User: What surface does this 66-residue minibinder cover on its target, an Hpt domain-containing protein from Hymenobacter sp.?

Target: MQQPSGFLSKLGVEVGRELSAPQLRQLGGAEFAADLYTEFTEETTGLLQQANAAWQARDVPALHPLLHQLKGTAGTLGITALAEQALTLEQAIKHNKNHDLGAGLAELNRRFEYFMDQSATLLTPAM

Starting binder: MSPPARELQAILQRYLAEGATPETVAEFRRRVEAVEPDVRDPEAYAILDLLHYVIGMDERKLARAA

Predicted complex (target, then binder):
Amino acid sequence: MQQPSGFLSKLGVEVGRELSAPQLRQLGGAEFAADLYTEFTEETTGLLQQANAAWQARDVPALHPLLHQLKGTAGTLGITALAEQALTLEQAIKHNKNHDLGAGLAELNRRFEYFMDQSATLLTPAM
Amino acid sequence: MSPPARELQAILQRYLAEGATPETVAEFRRRVEAVEPDVRDPEAYAILDLLHYVIGMDERKLARAA
Repeated sequence: MQQPSGFLSKLGVEVGRELSAPQLRQLGGAEFAADLYTEFTEETTGLLQQANAAWQARDVPALHPLLHQLKGTAGTLGITALAEQALTLEQAIKHNKNHDLGAGLAELNRRFEYFMDQSATLLTPAM
Repeated sequence: MSPPARELQAILQRYLAEGATPETVAEFRRRVEAVEPDVRDPEAYAILDLLHYVIGMDERKLARAA
């Protein structure tokens, strides 16, 4: 599944404010990039567990900062699909469209599972 | 690359070379904070955000080990 090239403007993220896996490798090497993805995976697993629980309790005020945090960290590491979905959900909360949050969280969890499945590929230089 | 972006990249590379300890985390956080007021361009913001994430990650790891 591929993301359209124009998604950066929809995120409100300026070109050059995020670093892709190749750029992370350029800055600190392959081990550094892999360590970042490992830490992100651990943090996001816990963060999504909390987000899912907040939604099950219909605690939207607890959900909002978790989505904001995920948007920020995914954006910093150039994991655009996650950042985009977190932003979509954060904006749904801001516009009081909360009945879309269940489906939106399911999609967020799916995108994280896809990222985890692809993380080794993303960290590997093209041959 | 802007002067602040170059400085932040150098800070990152030096930090990675020295390795994470309570002392290097504190020192390099100060170095990043000293550059932060000069950051104006998207590339410098990206490296700034990365440095905050990296130093924060190491700080959390050190706290768990302590």

Advisor: It covers a mostly helical, hydrophobic patch around target Leu19, Leu24, Leu27, Phe32 and Leu36, bordered by a loop carrying Arg17 and by acidic Asp35, Glu39 and Glu43. The binder meets it with helices 1 and 3. All structures and mutation effects here are computed predictions, not measurements. Each trial is compared with the baseline, the best design so far.

User: Binder Val54 rests against target Phe32. What does isoleucine in its place do?

Advisor: It ranks worse. Isoleucine still touches Phe32, so the contacts don't explain the loss.

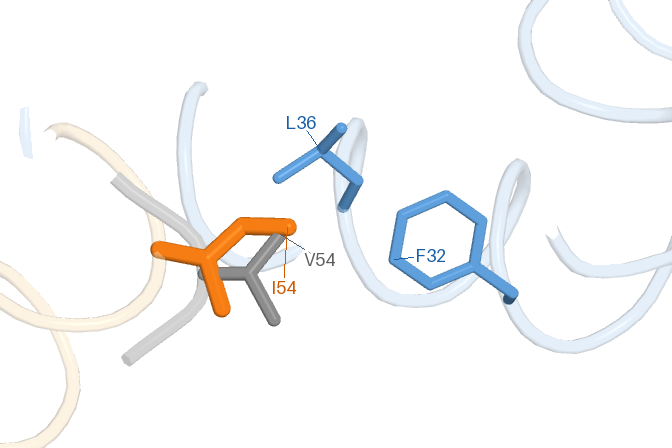
Isoleucine (orange) in place of binder Val54 (gray), with target Phe32 and Leu36 (blue). Only one of the repeated predictions is pictured each time, with dashes for its possible hydrogen bonds; the text goes by what most predictions agree on, which may be fewer bonds.

User: What about aspartate in place of Tyr45, which has no stable contact with the target?

Advisor: Predicted binding is essentially unchanged. Aspartate finds no lasting partner either, and tyrosine stays.

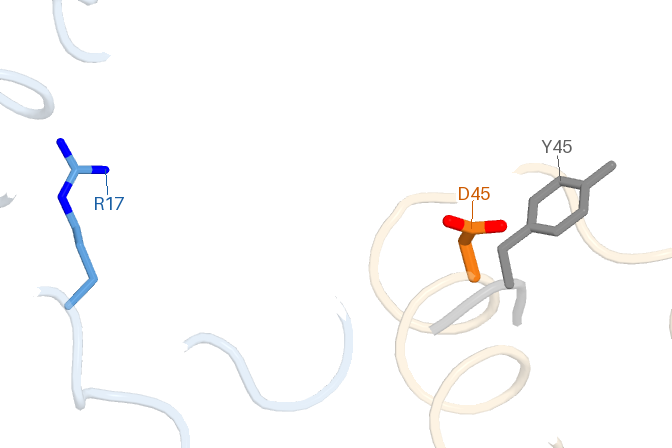
Aspartate in place of Tyr45, with target Arg17.

User: And arginine in place of Leu50, which sits against target Leu19, Leu24 and Phe32?

Advisor: That ranks far worse, with no reliable placement of the binder. Burying a charge among hydrophobic side chains is probably costly.

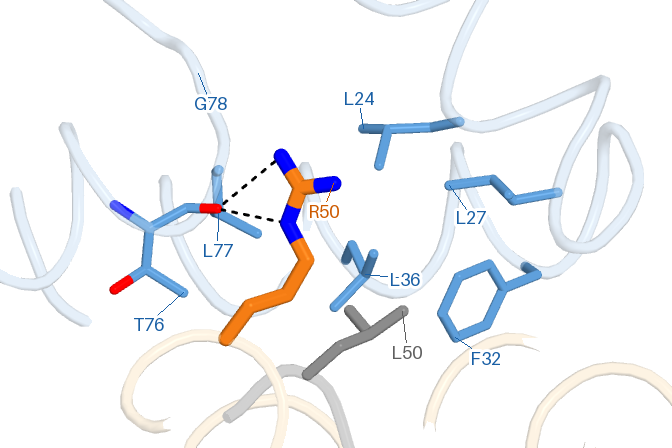
Arginine in place of Leu50, with target Leu24, Leu27 and Phe32.

User: The binder's own Glu43 makes no consistent contact. How does methionine fare there?

Advisor: It ranks about the same and is not kept. Methionine only grazes target Leu19 and Gln23.

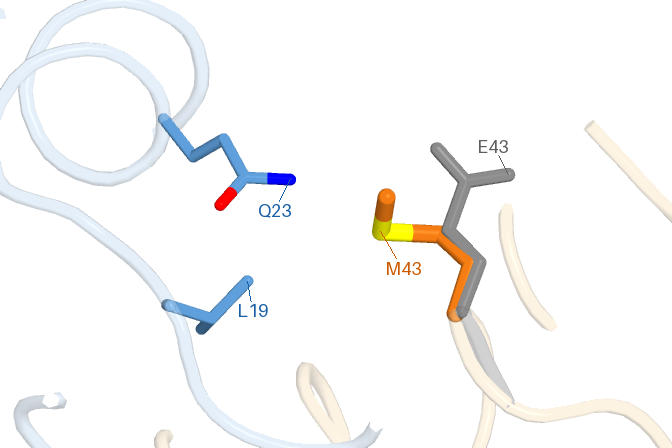
Methionine in place of binder Glu43, with target Leu19 and Gln23, the old binder overlaid on the new pose.

User: And lysine in place of that same Glu43?

Advisor: This is expected to enhance affinity, and it joins the baseline. Lysine merely brushes target Gly16 and Gln23. Since neutral methionine makes no difference, the positive charge may be what helps, perhaps through longer-range attraction to the target's acidic residues.

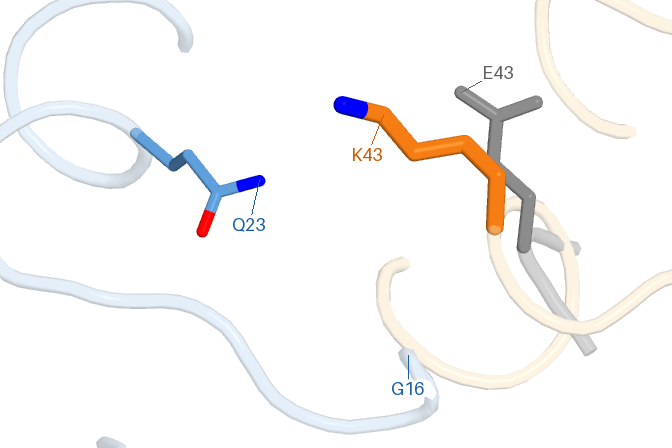
Lysine in place of binder Glu43, with target Gly16 and Gln23.

User: Consider asparagine in place of Pro42, histidine in place of Leu50 and methionine in place of Tyr53. Pro42 touches target Glu14 and Gly16, and Leu50 the hydrophobic patch. Tyr53 contacts target Leu36, Thr73 and Leu77 and hydrogen-bonds to target Glu43.

Advisor: Predicted binding is greatly reduced, and no dependable complex emerges. Replacing two well-packed side chains, Leu50 and Tyr53, is a plausible cause, though no mutation is isolated.

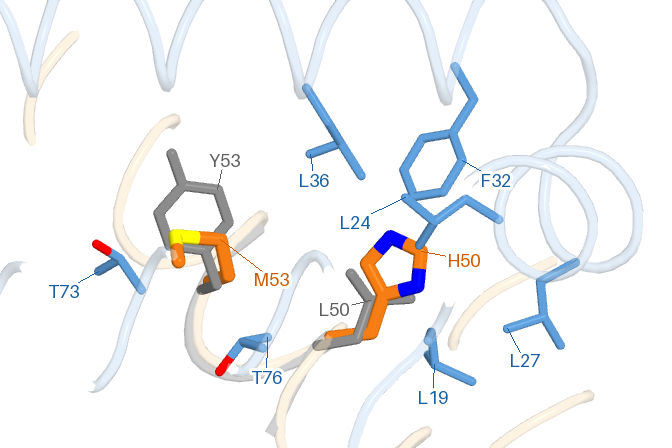
Methionine in place of Tyr53 and histidine in place of Leu50, overlaid on the baseline pose, with target Phe32, Leu36 and Thr73.

User: What of isoleucine in place of Leu16, arginine in place of Pro42 and aspartate in place of Val54? Leu16 and Val54 both touch target Phe32, while Pro42 meets the loop.

Advisor: The combination is computed to be strongly unfavorable, leaving the binder's position uncertain. A carboxylate beside Phe32 and the acidic border could be responsible, but so could the other mutations.

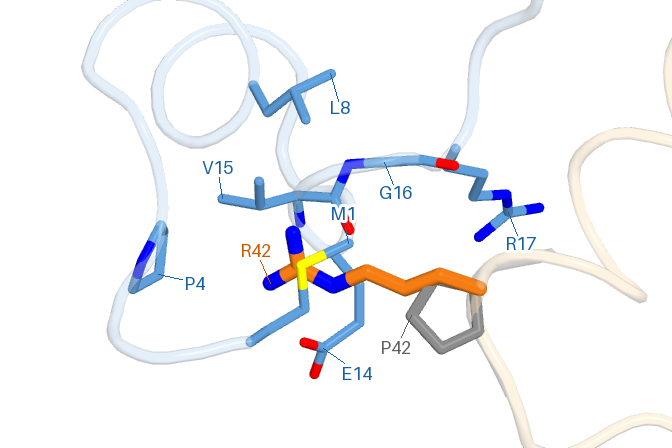
Arginine in place of Pro42, overlaid on the baseline pose, with target Glu14, Gly16 and Arg17.

User: Binder Lys61 forms a salt bridge with target Glu39. What happens with proline in its place?

Advisor: The design ranks far worse and has no convincing pose. Proline removes the charge and lacks the backbone NH that a helix uses for hydrogen bonding, so it probably also distorts helix 3.

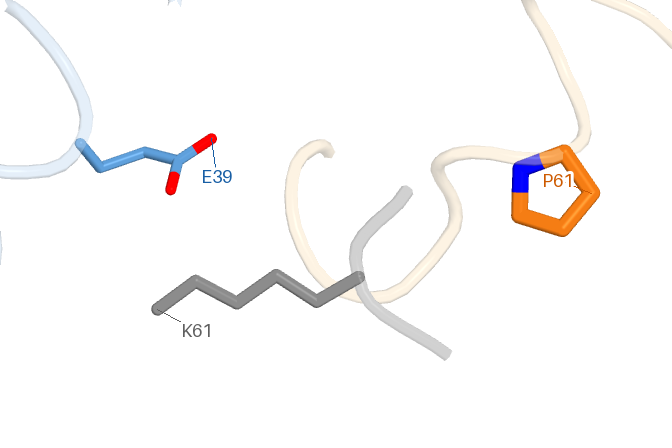
Proline in place of Lys61, overlaid on the baseline pose, with target Glu39.

User: How about arginine in place of Leu16, which leans on target Phe32?

Advisor: It is expected to reduce affinity. Arginine still reaches Phe32, but binder Tyr53 loses its hydrogen bond to target Glu43, and binder Met57 leaves target Leu36. A mutation in helix 1 thus seems to shift how helix 3 sits.

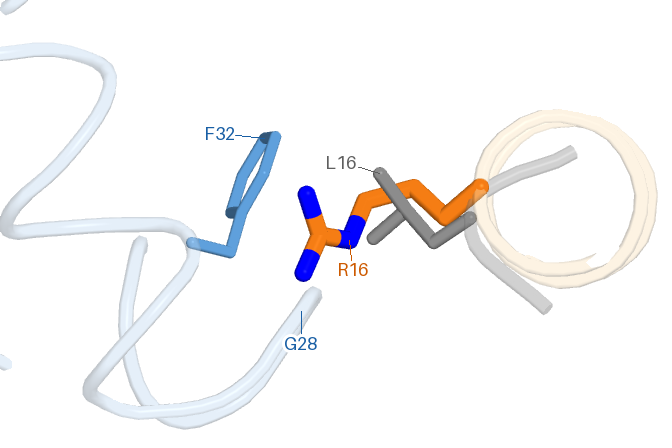
Arginine in place of Leu16, with target Gly28 and Phe32.

User: Take alanine in place of Leu16, methionine in place of Leu50 and valine in place of Lys61. Both leucines contact target Phe32, and the lysine pairs with target Glu39.

Advisor: This trial ranks far worse, without a trustworthy bound arrangement. Altered packing around Phe32 and the missing salt bridge may both contribute.

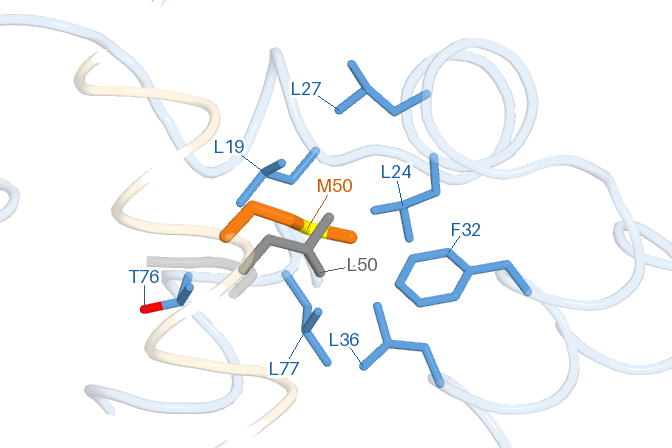
Methionine in place of Leu50, with target Leu19, Leu24 and Phe32.

User: What about methionine in place of Leu12, glutamine in place of Pro42 and histidine in place of Tyr53? On the target, Leu12 touches Phe32, Pro42 the loop, and Tyr53 the site lined by Leu36, Glu43, Thr73 and Leu77.

Advisor: Predicted binding is reduced. Methionine keeps the Phe32 contact and glutamine hydrogen-bonds to target Glu14, but histidine trades tyrosine's partners for target Thr76, which binder Leu50 now touches too. Salt bridges from binder Asp49 to target Arg17 and binder Arg60 to target Glu43 disappear. The smaller ring may fill the site poorly, though its share of the loss is unknown.

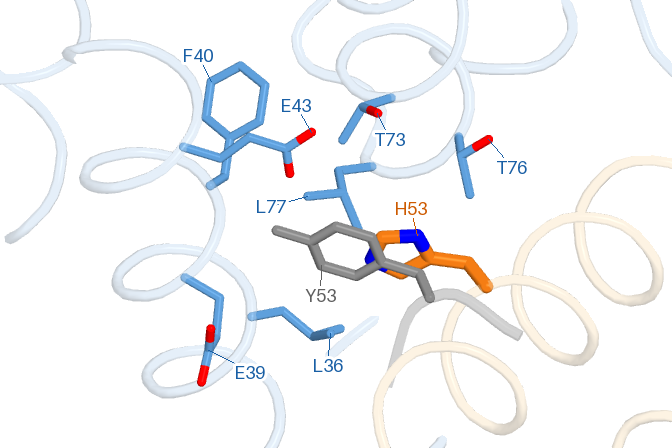
Histidine in place of Tyr53, with target Leu36, Glu43, Thr73 and Thr76.

User: And histidine in place of Ala46, methionine in place of Leu50 and histidine in place of Met57? Ala46 lies against target Arg17, Glu18 and Leu19, Leu50 in the hydrophobic patch, and Met57 against target Leu36 and Glu39.

Advisor: Together they are expected to reduce affinity sharply, and the binder cannot be placed reliably. Histidine may crowd the loop where alanine fits. Methionine at position 50 is again a suspect, but again not isolated.

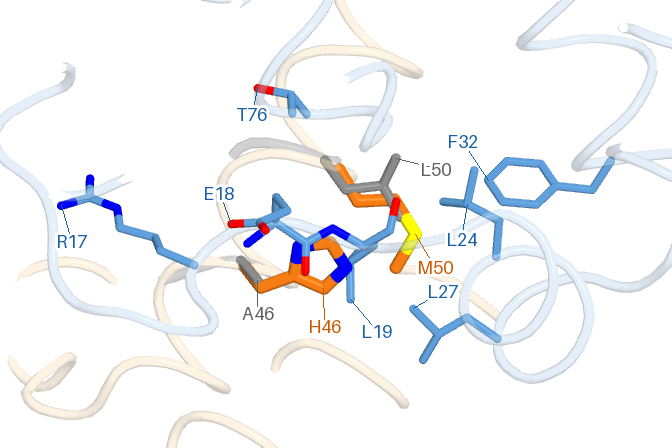
Methionine in place of Leu50 and histidine in place of Ala46, overlaid on the baseline pose, with target Arg17, Leu19 and Phe32.

User: What does arginine do in place of Lys61, the partner of target Glu39?

Advisor: Predicted binding is improved, and Arg61 enters the baseline. It forms salt bridges with both target Asp35 and Glu39, probably because its broad guanidinium group can span carboxylates a helical turn apart.

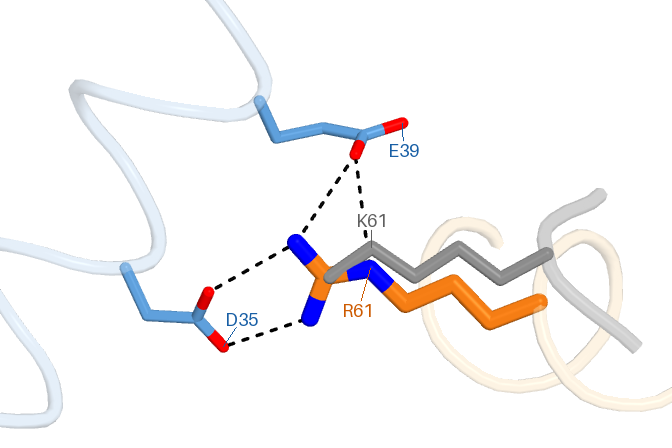
Arginine in place of Lys61, with target Asp35 and Glu39.

User: Consider alanine in place of Gln9, leucine in place of Ile47 and lysine in place of Val54. On the target, Gln9 contacts Leu27, Ile47 grazes Leu19, and Val54 meets Phe32 and Leu36.

Advisor: The design ranks about level, so the baseline stands. Alanine loses contact, while leucine reaches target Leu27 and binder Gln13 hydrogen-bonds to that residue's backbone. Lysine lies along target Phe32 and pairs with Asp35, and binder Ala46 leaves target Glu18. Gains and losses may cancel.

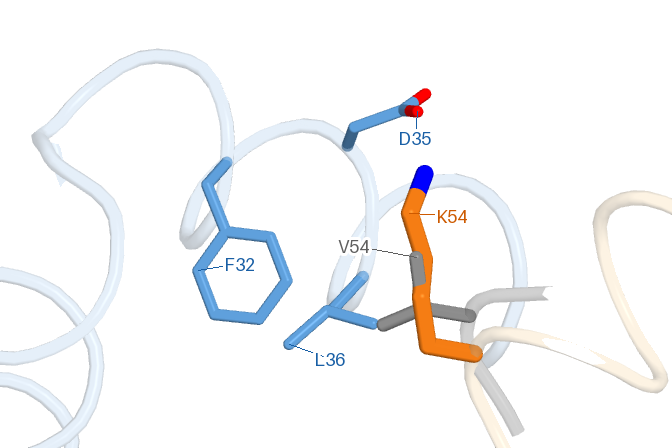
Lysine in place of Val54, with target Phe32, Asp35 and Leu36.

User: What of valine in place of Pro42, phenylalanine in place of Tyr45 and threonine in place of Asp49? In this baseline, Pro42 touches target Gly16 and Tyr45 target Arg17, while Asp49 pairs with Arg17 and contacts target Thr76.

Advisor: This is computed to be unfavorable. On the target, valine meets Glu18, phenylalanine meets Leu11 and Val15, and threonine skims Val15 and Thr76. Binder Gln13 and Lys43 gain contacts with target Leu27 and Glu18, respectively. However, target Arg17 loses its salt bridge and its packing with binder positions 45 and 46, which may outweigh those gains.

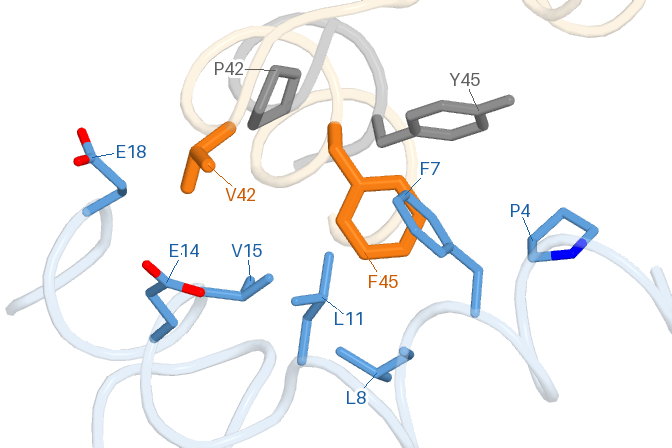
Valine in place of Pro42 and phenylalanine in place of Tyr45, with target Leu11, Val15 and Glu18.

User: And valine in place of Gln9, threonine in place of Leu16 and asparagine in place of Arg61? The old residues contact target Leu27, Phe32 and the Asp35–Glu39 pair, respectively.

Advisor: Predicted binding falls steeply, with no well-defined complex. Losing the arginine's salt bridges while shrinking the side chain against Phe32 could explain it.

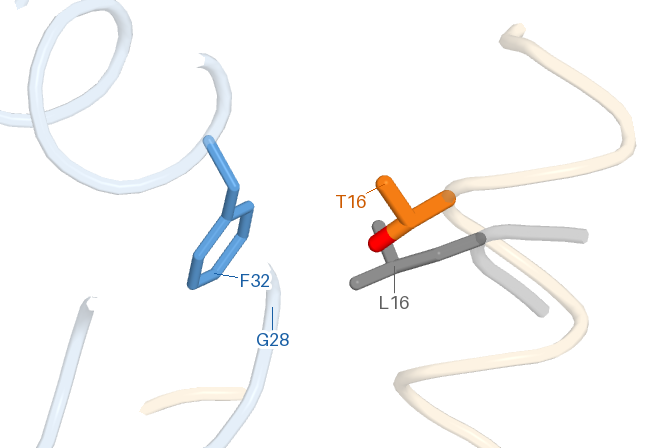
Threonine in place of Leu16, with target Gly28 and Phe32.

User: How does leucine fare in place of Tyr45, which lies against target Arg17?

Advisor: It is computed to be roughly neutral and is not carried forward. Leucine touches Arg17 too, suggesting that the aromatic ring is dispensable.

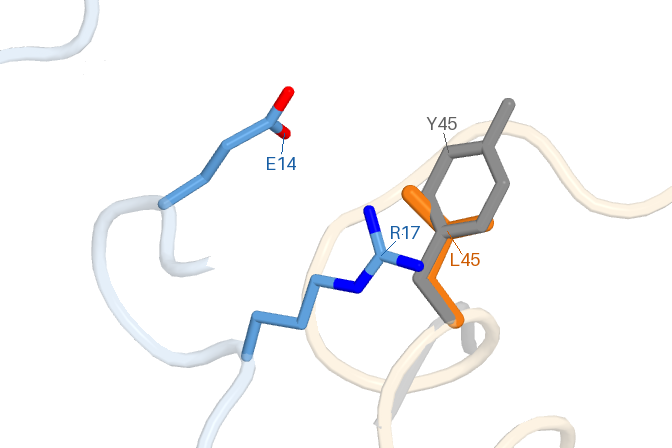
Leucine in place of Tyr45, with target Glu14 and Arg17.

User: What about phenylalanine in place of Tyr15, glutamate in place of His52 and glutamate in place of Asp58? None of the old residues steadily touches the target.

Advisor: The trio ranks better and becomes the baseline. Phe15 and Glu52 make no stable contact, and Glu58 approaches the like charge of target Asp35, so their own contacts don't explain the gain. Elsewhere, binder Gln9 and Gln13 gain hydrogen bonds to the backbones of target Gln26 and Leu27, respectively, while binder Asp49 leaves target Thr76. The benefit may be indirect and cannot be assigned to one mutation.

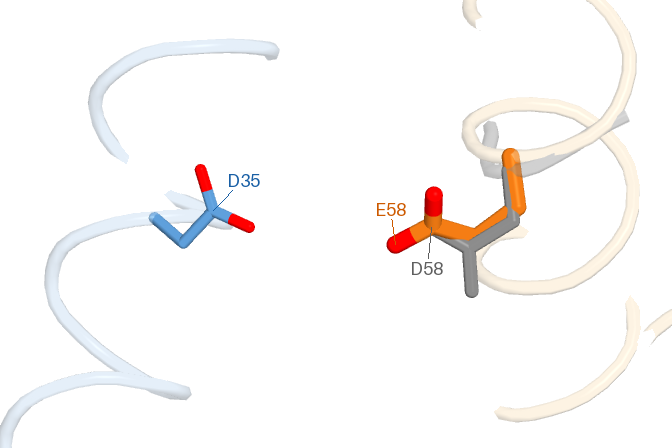
Glutamate in place of Asp58, with target Asp35.

User: Which design is best overall?

Advisor: That one, carrying Phe15, Lys43, Glu52, Glu58 and Arg61. It ranks far better than the start, and its interface is predicted with confidence.

Final binder: MSPPARELQAILQRFLAEGATPETVAEFRRRVEAVEPDVRDPKAYAILDLLEYVIGMEERRLARAA

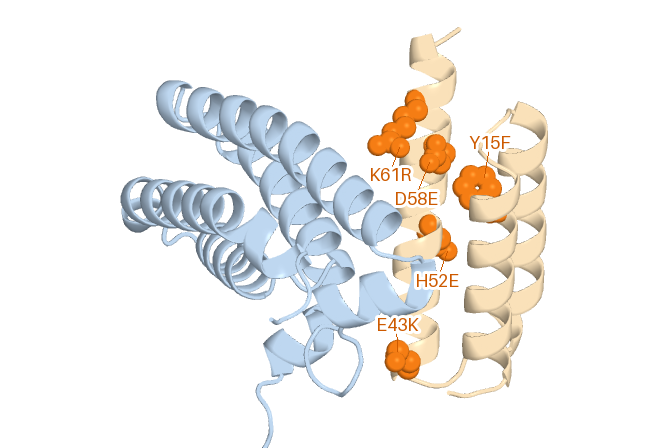
The final complex, with the target pale blue, the binder pale orange and side chains that differ from the start as orange spheres.

User: What does this target want from a binder?

Advisor: The predictions favor a hydrophobic center, with binder Leu12, Leu16, Leu50 and Val54 around target Phe32, Met57 against target Leu36, and Tyr53 both packing and hydrogen-bonding to target Glu43. Along the target's acidic border they favor positive side chains: binder Arg60 forms salt bridges there, and arginine outranks lysine at 61. By the loop, the best design has a small Ala46, a positive Lys43, and Asp49 paired with target Arg17, while position 45 is tolerant. Its glutamines at 9 and 13 hydrogen-bond to the target's backbone.

The predictions disfavor arginine at binder position 16 or 50, proline at 61 and isoleucine at 54. Replacing Pro42, Ala46, Asp49, Tyr53 or Met57 also looks risky, though that evidence comes only from combined mutations.